# Lab notebook: a minibinder against a putative gamma-glutamylcyclotransferase

An aspartate gives this target site its most distinctive feature. It sits in a loop with a glutamate two positions further on, so any binder that settles here has to deal with a patch of negative charge. The target is a putative gamma-glutamylcyclotransferase from Mesangiospermae, and the sequence shown may be one domain of it. The binder is a 63-residue helical minibinder.

Target sequence: MSGEGVSVTGVAAAAAASTLPLRNVFVYGSLLADEVVQVVLKRVPPSSPAVLHHHRRFSIKGRVYPAILPVENKKVTGKVLLGITDRELDVLDTFEDVEYERRAVEVSLADTAEKLLADTYVWGDKNDPNLHGDWDFEEWKRLHMKDFLAMTMGFMEELEQPESKTRVATYESYFQQG

Starting binder sequence: MNKEEVKKALLELMKEEGVDLSKFDSVRRLRWHIAKEFLEEDKLFRKYGITNEDIDEVIEKLR

Backbone model:
Amino acid sequence: MSGEGVSVTGVAAAAAASTLPLRNVFVYGSLLADEVVQVVLKRVPPSSPAVLHHHRRFSIKGRVYPAILPVENKKVTGKVLLGITDRELDVLDTFEDVEYERRAVEVSLADTAEKLLADTYVWGDKNDPNLHGDWDFEEWKRLHMKDFLAMTMGFMEELEQPESKTRVATYESYFQQG
Amino acid sequence: MNKEEVKKALLELMKEEGVDLSKFDSVRRLRWHIAKEFLEEDKLFRKYGITNEDIDEVIEKLR
Repeated sequence: MSGEGVSVTGVAAAAAASTLPLRNVFVYGSLLADEVVQVVLKRVPPSSPAVLHHHRRFSIKGRVYPAILPVENKKVTGKVLLGITDRELDVLDTFEDVEYERRAVEVSLADTAEKLLADTYVWGDKNDPNLHGDWDFEEWKRLHMKDFLAMTMGFMEELEQPESKTRVATYESYFQQG
Repeated sequence: MNKEEVKKALLELMKEEGVDLSKFDSVRRLRWHIAKEFLEEDKLFRKYGITNEDIDEVIEKLR
């Protein structure tokens, strides 16, 4: 019972005091759309317009969403999502998939030039020949957002369910149909 | 077009693109990756009812 003074109460208080800091995430593509953020995170966090320096945004041949890479003296206009939990960051990692690497960066708030530390998603293949040109958010919203949302909703729904078991036996039947 | 033709097209696509299966710890993450890159193929998957088991069958042929 000596837990009454420090052990039990102290553990609870220490856990509260050691609550992990929330993260900021800079976004520059489909997550600029609140509709996409709502589907992915189940909420729309507070956000602010922001600029990421020394990076360039590209279109990707064959994809509707953009990429960024470090490029001296270029900048990317986007927004920073504030107050992201570690669990939400895990969801974003899954949503961004293996094509992007999460990196710590410093962004400038568009209105105040105040600097913030944030995470962002940088394209994983720095020499990808499919990166080209620029990428336009308003064009993406007009042409692609509806289909992209439908695809994303399906993925998030499946992510919330137990993993389907793999069945090797059906491989033989498919192969032999040929 | 039918389900089996869609599965064969997926197999050919994955071979051509050189998909590195070691980067994915589940069929649903692989499916998400493919869907994002090949939006038209995702529409076909939905249209013809391609299941995670169907995708797994395709994966087994890449090994």

The aspartate is Asp97 and its acidic neighbor is Glu99. Around them, the target's site combines an oily helical surface (Phe95, Phe148, Met151, Phe155) with polar and charged residues, among them Arg63, Tyr65, His144, Asp147 and Glu158. The binder has four helices, and a loop joins the first to the second.

All structures and outcomes below are computed, not measured; they are what a prediction model expects, and real binding may differ. The starting binder has no placement on the target that the model trusts, so the first contacts cannot be described. Each mutant is compared with the parent sequence, meaning the best design so far.

## Mutant 1: R29Y/D42F

Per the run, R29Y/D42F appears to be neutral for predicted binding, and the parent sequence stays as it is. Position 29 is in the binder's second helix and position 42 in its third. Both replacements exchange a charged side chain for an aromatic one. Neither the old nor the new residues have a reliably modelled position against the target, so the contacts give no reason for the result.

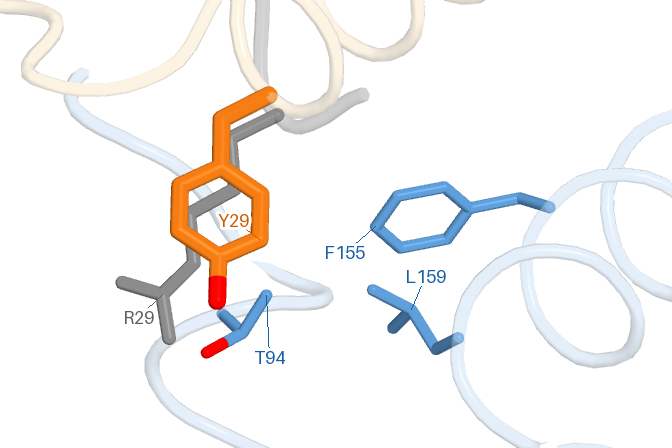
Close-up of R29Y, with the old side chain in gray, the new one in orange, and the target's Thr94, Phe155 and Leu159 in blue. In every panel, a dashed line is a polar contact in that particular model; the text follows the consensus of the predictions, so the two can differ.

## Mutant 2: K36L/E53R

Should K36L/E53R be adopted, the target is predicted to be held more weakly, so the parent sequence is kept. Lys36 is in the second helix and Glu53 in the fourth. The first replacement removes a positive charge and the second reverses a negative one. The model again gives no trustworthy placement before or after, so the drop cannot be traced to a contact or to either replacement alone.

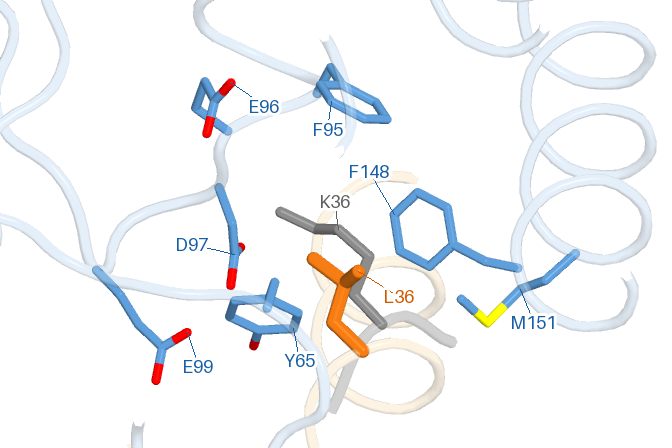
Close-up of K36L, with the target's Tyr65, Phe95, Glu96, Asp97, Glu99, Phe148 and Met151.

## Mutant 3: A35M

With A35M, predicted binding comes out stronger than for the parent sequence, and Met35 is carried forward. Position 35 is in the second helix. The original alanine has no reliable placement, whereas the new methionine rests against the target's Met151. A longer, oily side chain probably suits this site because it can reach a hydrophobic partner that alanine's single methyl group would struggle to cover. As the only replacement in this mutant, it accounts for the whole predicted gain.

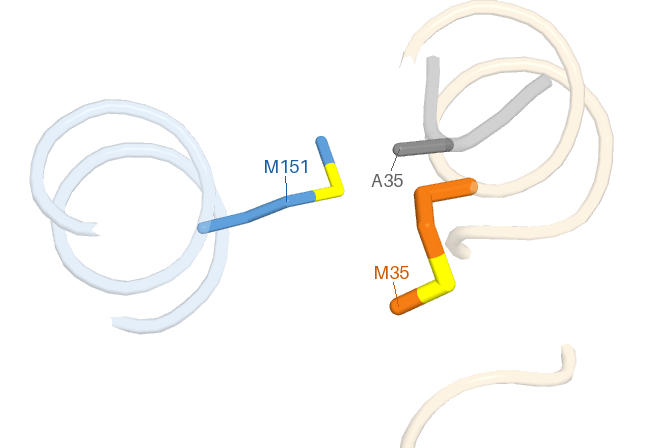
Close-up of A35M, with the target's Met151.

## Mutant 4: D25E/R29M

D25E/R29M: a far better binder, by prediction, and both replacements enter the parent sequence. Residue 25 lies in the loop before the second helix and has no lasting target contact as either aspartate or glutamate. In the second helix, Arg29 lies against the target's Thr94; Met29 keeps that contact and adds Asp97 and Phe155. The oily methionine plausibly suits Phe155 better than a charged arginine does.

The binder also shifts in the model. Glu40 and Glu41 gain contacts, while His33 and Lys36 lose theirs with Asp97. The large gain therefore belongs to the pair and the new placement together.

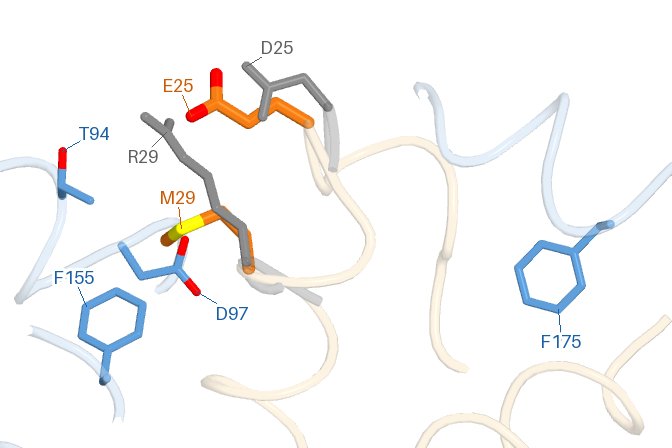
Close-up of R29M and D25E, with the target's Thr94, Asp97, Phe155 and Phe175.

## Mutant 5: L30A/D56R

The L30A/D56R variant's predicted binding to the target falls far below that of the parent sequence, which is retained. Leu30 is in the second helix and Asp56 in the fourth, and neither has a steady target contact beforehand. Afterward, the model no longer places either position with confidence. With no direct contact to lose, the damage may lie within the binder itself, where trimming a leucine to alanine can loosen helix packing. The two replacements are not separated.

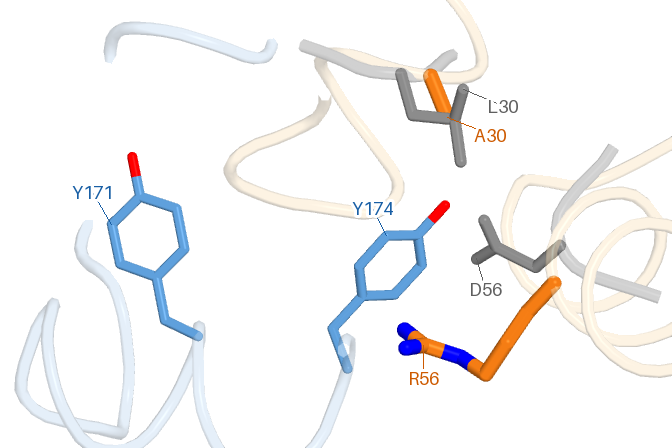
Close-up of D56R and L30A, with the target's Tyr171 and Tyr174.

## Mutant 6: V27L/D42Y

Per the run, V27L/D42Y appears to compromise predicted binding, and the parent sequence stands. In the second helix, Val27 only grazes the target's Val168, while Leu27 lies against Tyr171. In the third helix, Asp42 has no steady contact, while Tyr42 reaches Met151.

Leu39 also gains contacts with Val64, Asp147 and Met151, but Glu40 loses its own with Val64 and Met151 as the binder shifts. The contacts do not explain the result: both new side chains touch the target more, yet the prediction is worse.

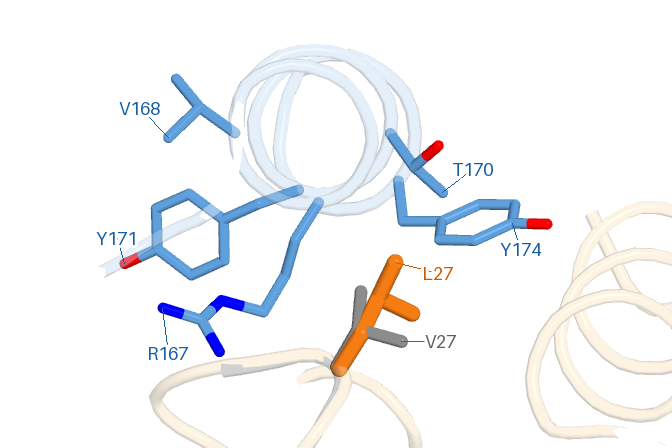
Close-up of V27L, with the target's Arg167, Val168, Thr170, Tyr171 and Tyr174.

## Mutant 7: L21V/E37R/D42Y

Should L21V/E37R/D42Y be adopted, the target is predicted to be held more tightly, and all three replacements are carried forward. Residue 21, in the loop, has no steady contact before or after. In the second helix, Glu37 forms a salt bridge with the target's Arg63 but sits near the like-charged Glu99. Arg37 still lies against Arg63, now with like charges close together. Tyr42 makes only slight contact with Met151.

Elsewhere, His33 gains a hydrogen bond and Lys36 a salt bridge, both with Asp97, while Arg28 loses a hydrogen bond to the backbone of Gln161. The renewed pairing with Asp97 may outweigh the lost Glu37 salt bridge, but no single replacement can claim the gain.

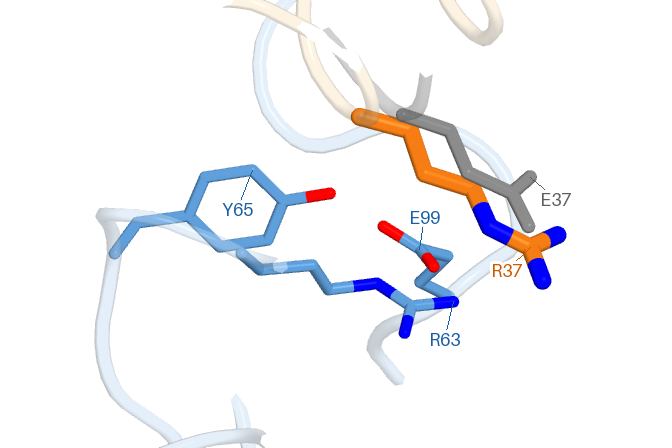
Close-up of E37R, with the target's Arg63, Tyr65 and Glu99.

## Mutant 8: M29R/E60D

With M29R/E60D, predicted binding comes out about equal to that of the parent sequence, which is left unchanged. Met29 touches the target's Thr94 and Phe155; Arg29 keeps only Thr94. Residue 60, in the fourth helix, has no steady contact in either form. Losing the Phe155 contact apparently costs little here, which suggests that position 29 tolerates both side chains in this background.

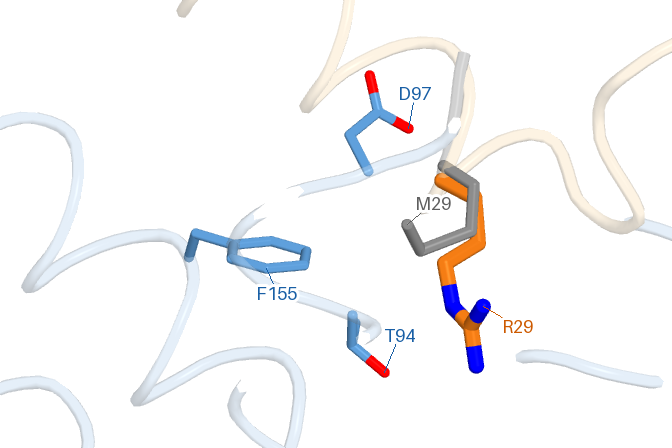
Close-up of M29R, with the target's Thr94, Asp97 and Phe155.

## Mutant 9: H33R/D56I

H33R/D56I: a far worse binder, by prediction, so the parent sequence is kept. His33, in the second helix, hydrogen-bonds to the target's Asp97 and lies against both Asp97 and Glu99. Arg33 forms a salt bridge with Asp97 but gives up the other contacts. The binder shifts, and Phe24 loses its place against Val98. Residue 56 has no steady contact before or after.

One salt bridge probably does not repay the lost packing, though D56I may share the blame.

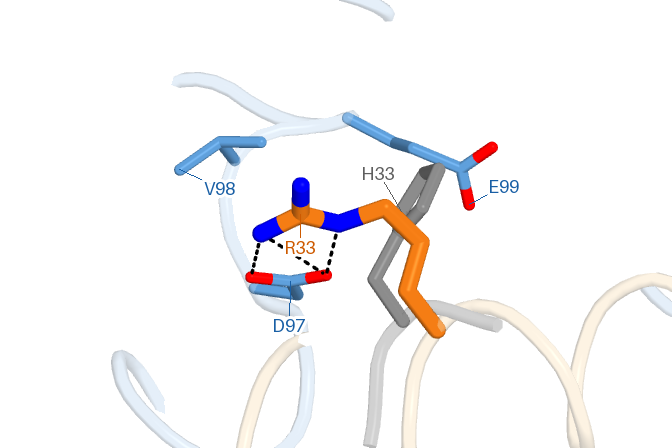
Close-up of H33R, with the target's Asp97, Val98 and Glu99.

## Mutant 10: L13K/K43E

The L13K/K43E variant's predicted binding to the target underperforms the parent sequence, which remains in place. Residue 13 is in the first helix, without steady contact in either form. Lys43, in the third helix, forms a salt bridge with the target's Asp147; Glu43 has no steady contact, although Tyr42 now touches Asp147. The charge reversal is a likely cause, since glutamate and aspartate repel each other, but L13K could also contribute.

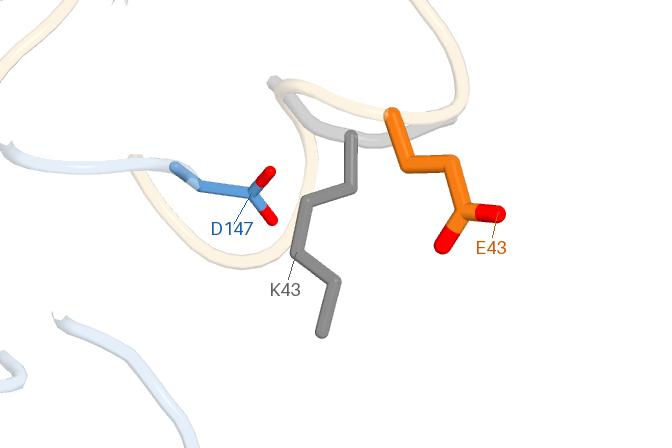
Close-up of K43E, with the target's Asp147.

## Mutant 11: R37Q/E53Y

Per the run, R37Q/E53Y appears to compromise predicted binding severely, and the parent sequence is retained. Arg37 sits close to the target's like-charged Arg63. Gln37 relieves that clash, hydrogen-bonds to Arg63 and also touches Glu99. Residue 53, in the fourth helix, has no steady contact before or after.

Locally, the exchange looks favorable, so the contacts at position 37 do not explain the large drop. Met35 does lose its contact with Met151, which may be part of the answer.

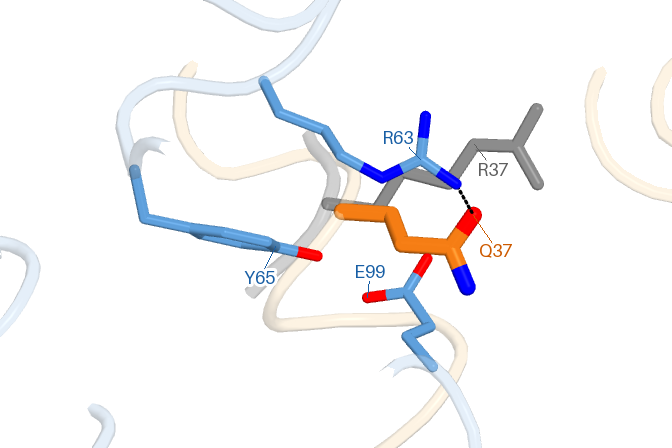
Close-up of R37Q, with the target's Arg63, Tyr65 and Glu99.

## Mutant 12: H33N/K36I

Should H33N/K36I be adopted, the target is predicted to be held far more weakly, so neither replacement is kept. His33 hydrogen-bonds to the target's Asp97 and touches Glu99; Asn33 merely brushes Glu99. Lys36 hydrogen-bonds to Tyr65 and forms salt bridges with Asp97 and Glu99. Ile36 instead lies against Tyr65, Phe148 and Met151.

Isoleucine gains oily neighbors but cannot answer the two acids, and that lost charge pairing is the likeliest reason. How much each replacement costs remains open.

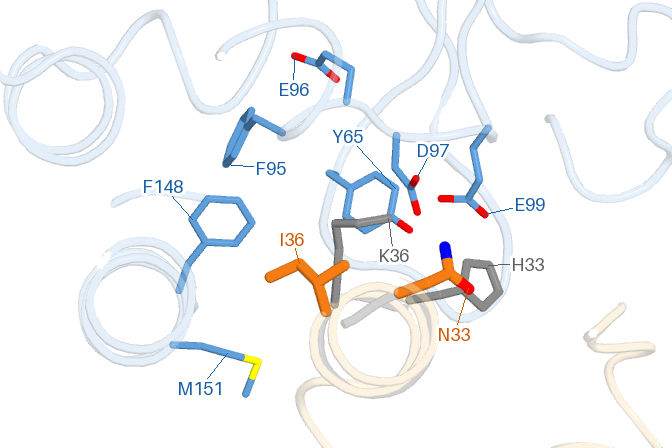
Close-up of K36I and H33N, with the target's Tyr65, Phe95, Glu96, Asp97, Glu99, Phe148 and Met151.

## Mutant 13: E25D/Y42F

With E25D/Y42F, predicted binding comes out stronger than for the parent sequence, and both replacements are carried forward. The first restores the starting aspartate in the loop, where neither acid has a steady target contact. The second removes the hydroxyl from Tyr42, and the slight touch on the target's Met151 disappears. The contacts therefore offer no explanation for the gain, nor do they show which replacement matters.

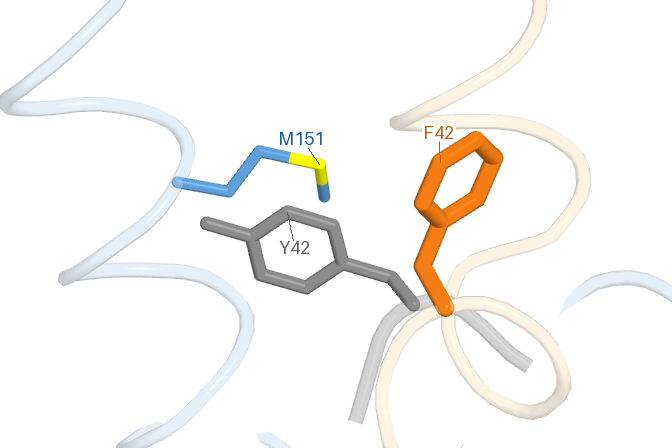
Close-up of Y42F, with the target's Met151.

## Mutant 14: M29R/M35A

M29R/M35A: a worse binder, by prediction, and the parent sequence stays. Met29 rests on the target's Thr94 and Phe155, while Arg29 only skims Thr94 and Asp97. Ala35 still touches Met151, as Met35 does, but with a much smaller side chain. Glu40 also loses its contact with His144 and comes near the like-charged Asp147.

Reduced oily contact is the probable cause. Since M29R is neutral alongside E60D, suspicion leans toward M35A, without proof.

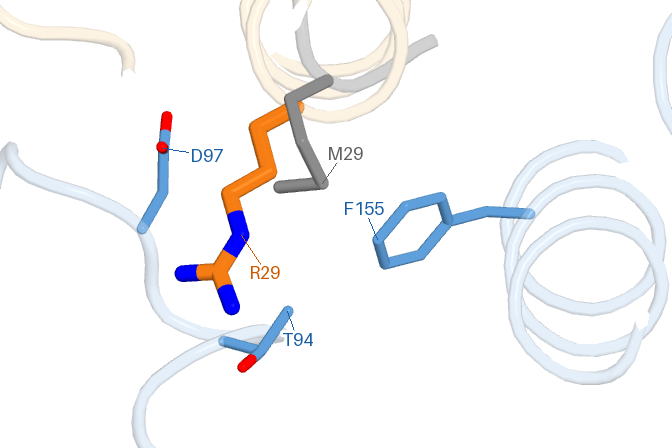
Close-up of M29R, with the target's Thr94, Asp97 and Phe155.

## Mutant 15: K36M/R37Y

The K36M/R37Y variant's predicted binding to the target falls far below that of the parent sequence, which is kept. Lys36 hydrogen-bonds to the target's Tyr65, touches Phe148 and forms salt bridges with Asp97 and Glu99; Arg37 lies against Arg63. Afterward, the model cannot place either new residue reliably. Removing two adjacent positive charges beside an acidic loop is a plausible reason, but the pair cannot be divided.

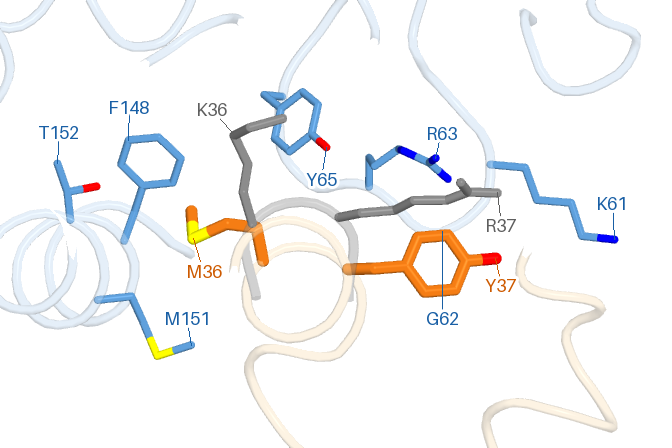
Close-up of K36M and R37Y, with the target's Lys61, Gly62, Arg63, Tyr65, Phe148, Met151 and Thr152.

## The best design

The best design is the parent sequence left after the last mutant. It differs from the start by L21V, R29M, A35M, E37R and D42F, and its predicted binding is far better.

Final binder sequence: MNKEEVKKALLELMKEEGVDVSKFDSVRMLRWHIMKRFLEEFKLFRKYGITNEDIDEVIEKLR

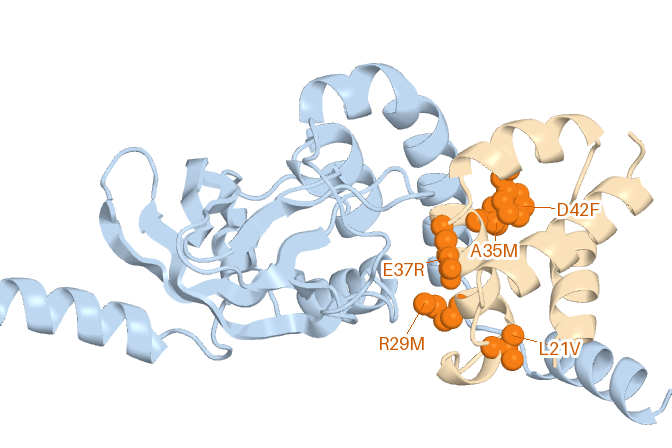
The whole final complex, with the target in pale blue, the binder in pale orange, and the side chains that differ from the start as orange spheres.

## What this target wants from a binder

The predictions favor a second helix that is oily toward the target's helical surface and positively charged or polar toward its acidic loop. Met35 is the clearest lesson: alone, it improves on alanine. Trp32 appears central, covering Phe95, Met151, Thr152 and Phe155 and hydrogen-bonding to the backbone of Phe95, but it is never replaced, so its value is inferred from contacts only.

Position 36 favors lysine, which answers Asp97 and Glu99. Leucine, isoleucine and methionine all come out worse, though always with a second replacement. Position 33 favors histidine over arginine or asparagine, with the same caution. At position 37, arginine is in the best design, and glutamine and tyrosine accompany large losses, but its closeness to the target's Arg63 leaves the reason unclear.

At the edges, Lys43 suits Asp147, and a glutamate there is best avoided. Arg28 and Arg31 both engage Glu158, while Leu39 fills a mostly oily pocket formed by Val64, Asp147, Phe148 and Met151; these three are untested. Position 29 looks tolerant, accepting methionine or arginine, and position 42 gives mixed results with aromatics.

Above all, the predictions advise against trading the charged or polar side chains facing Asp97 and Glu99 for oily ones, and against assuming that more contacts mean a better binder. Replacements away from the interface also deserve care: L30A/D56R is costly without touching the target.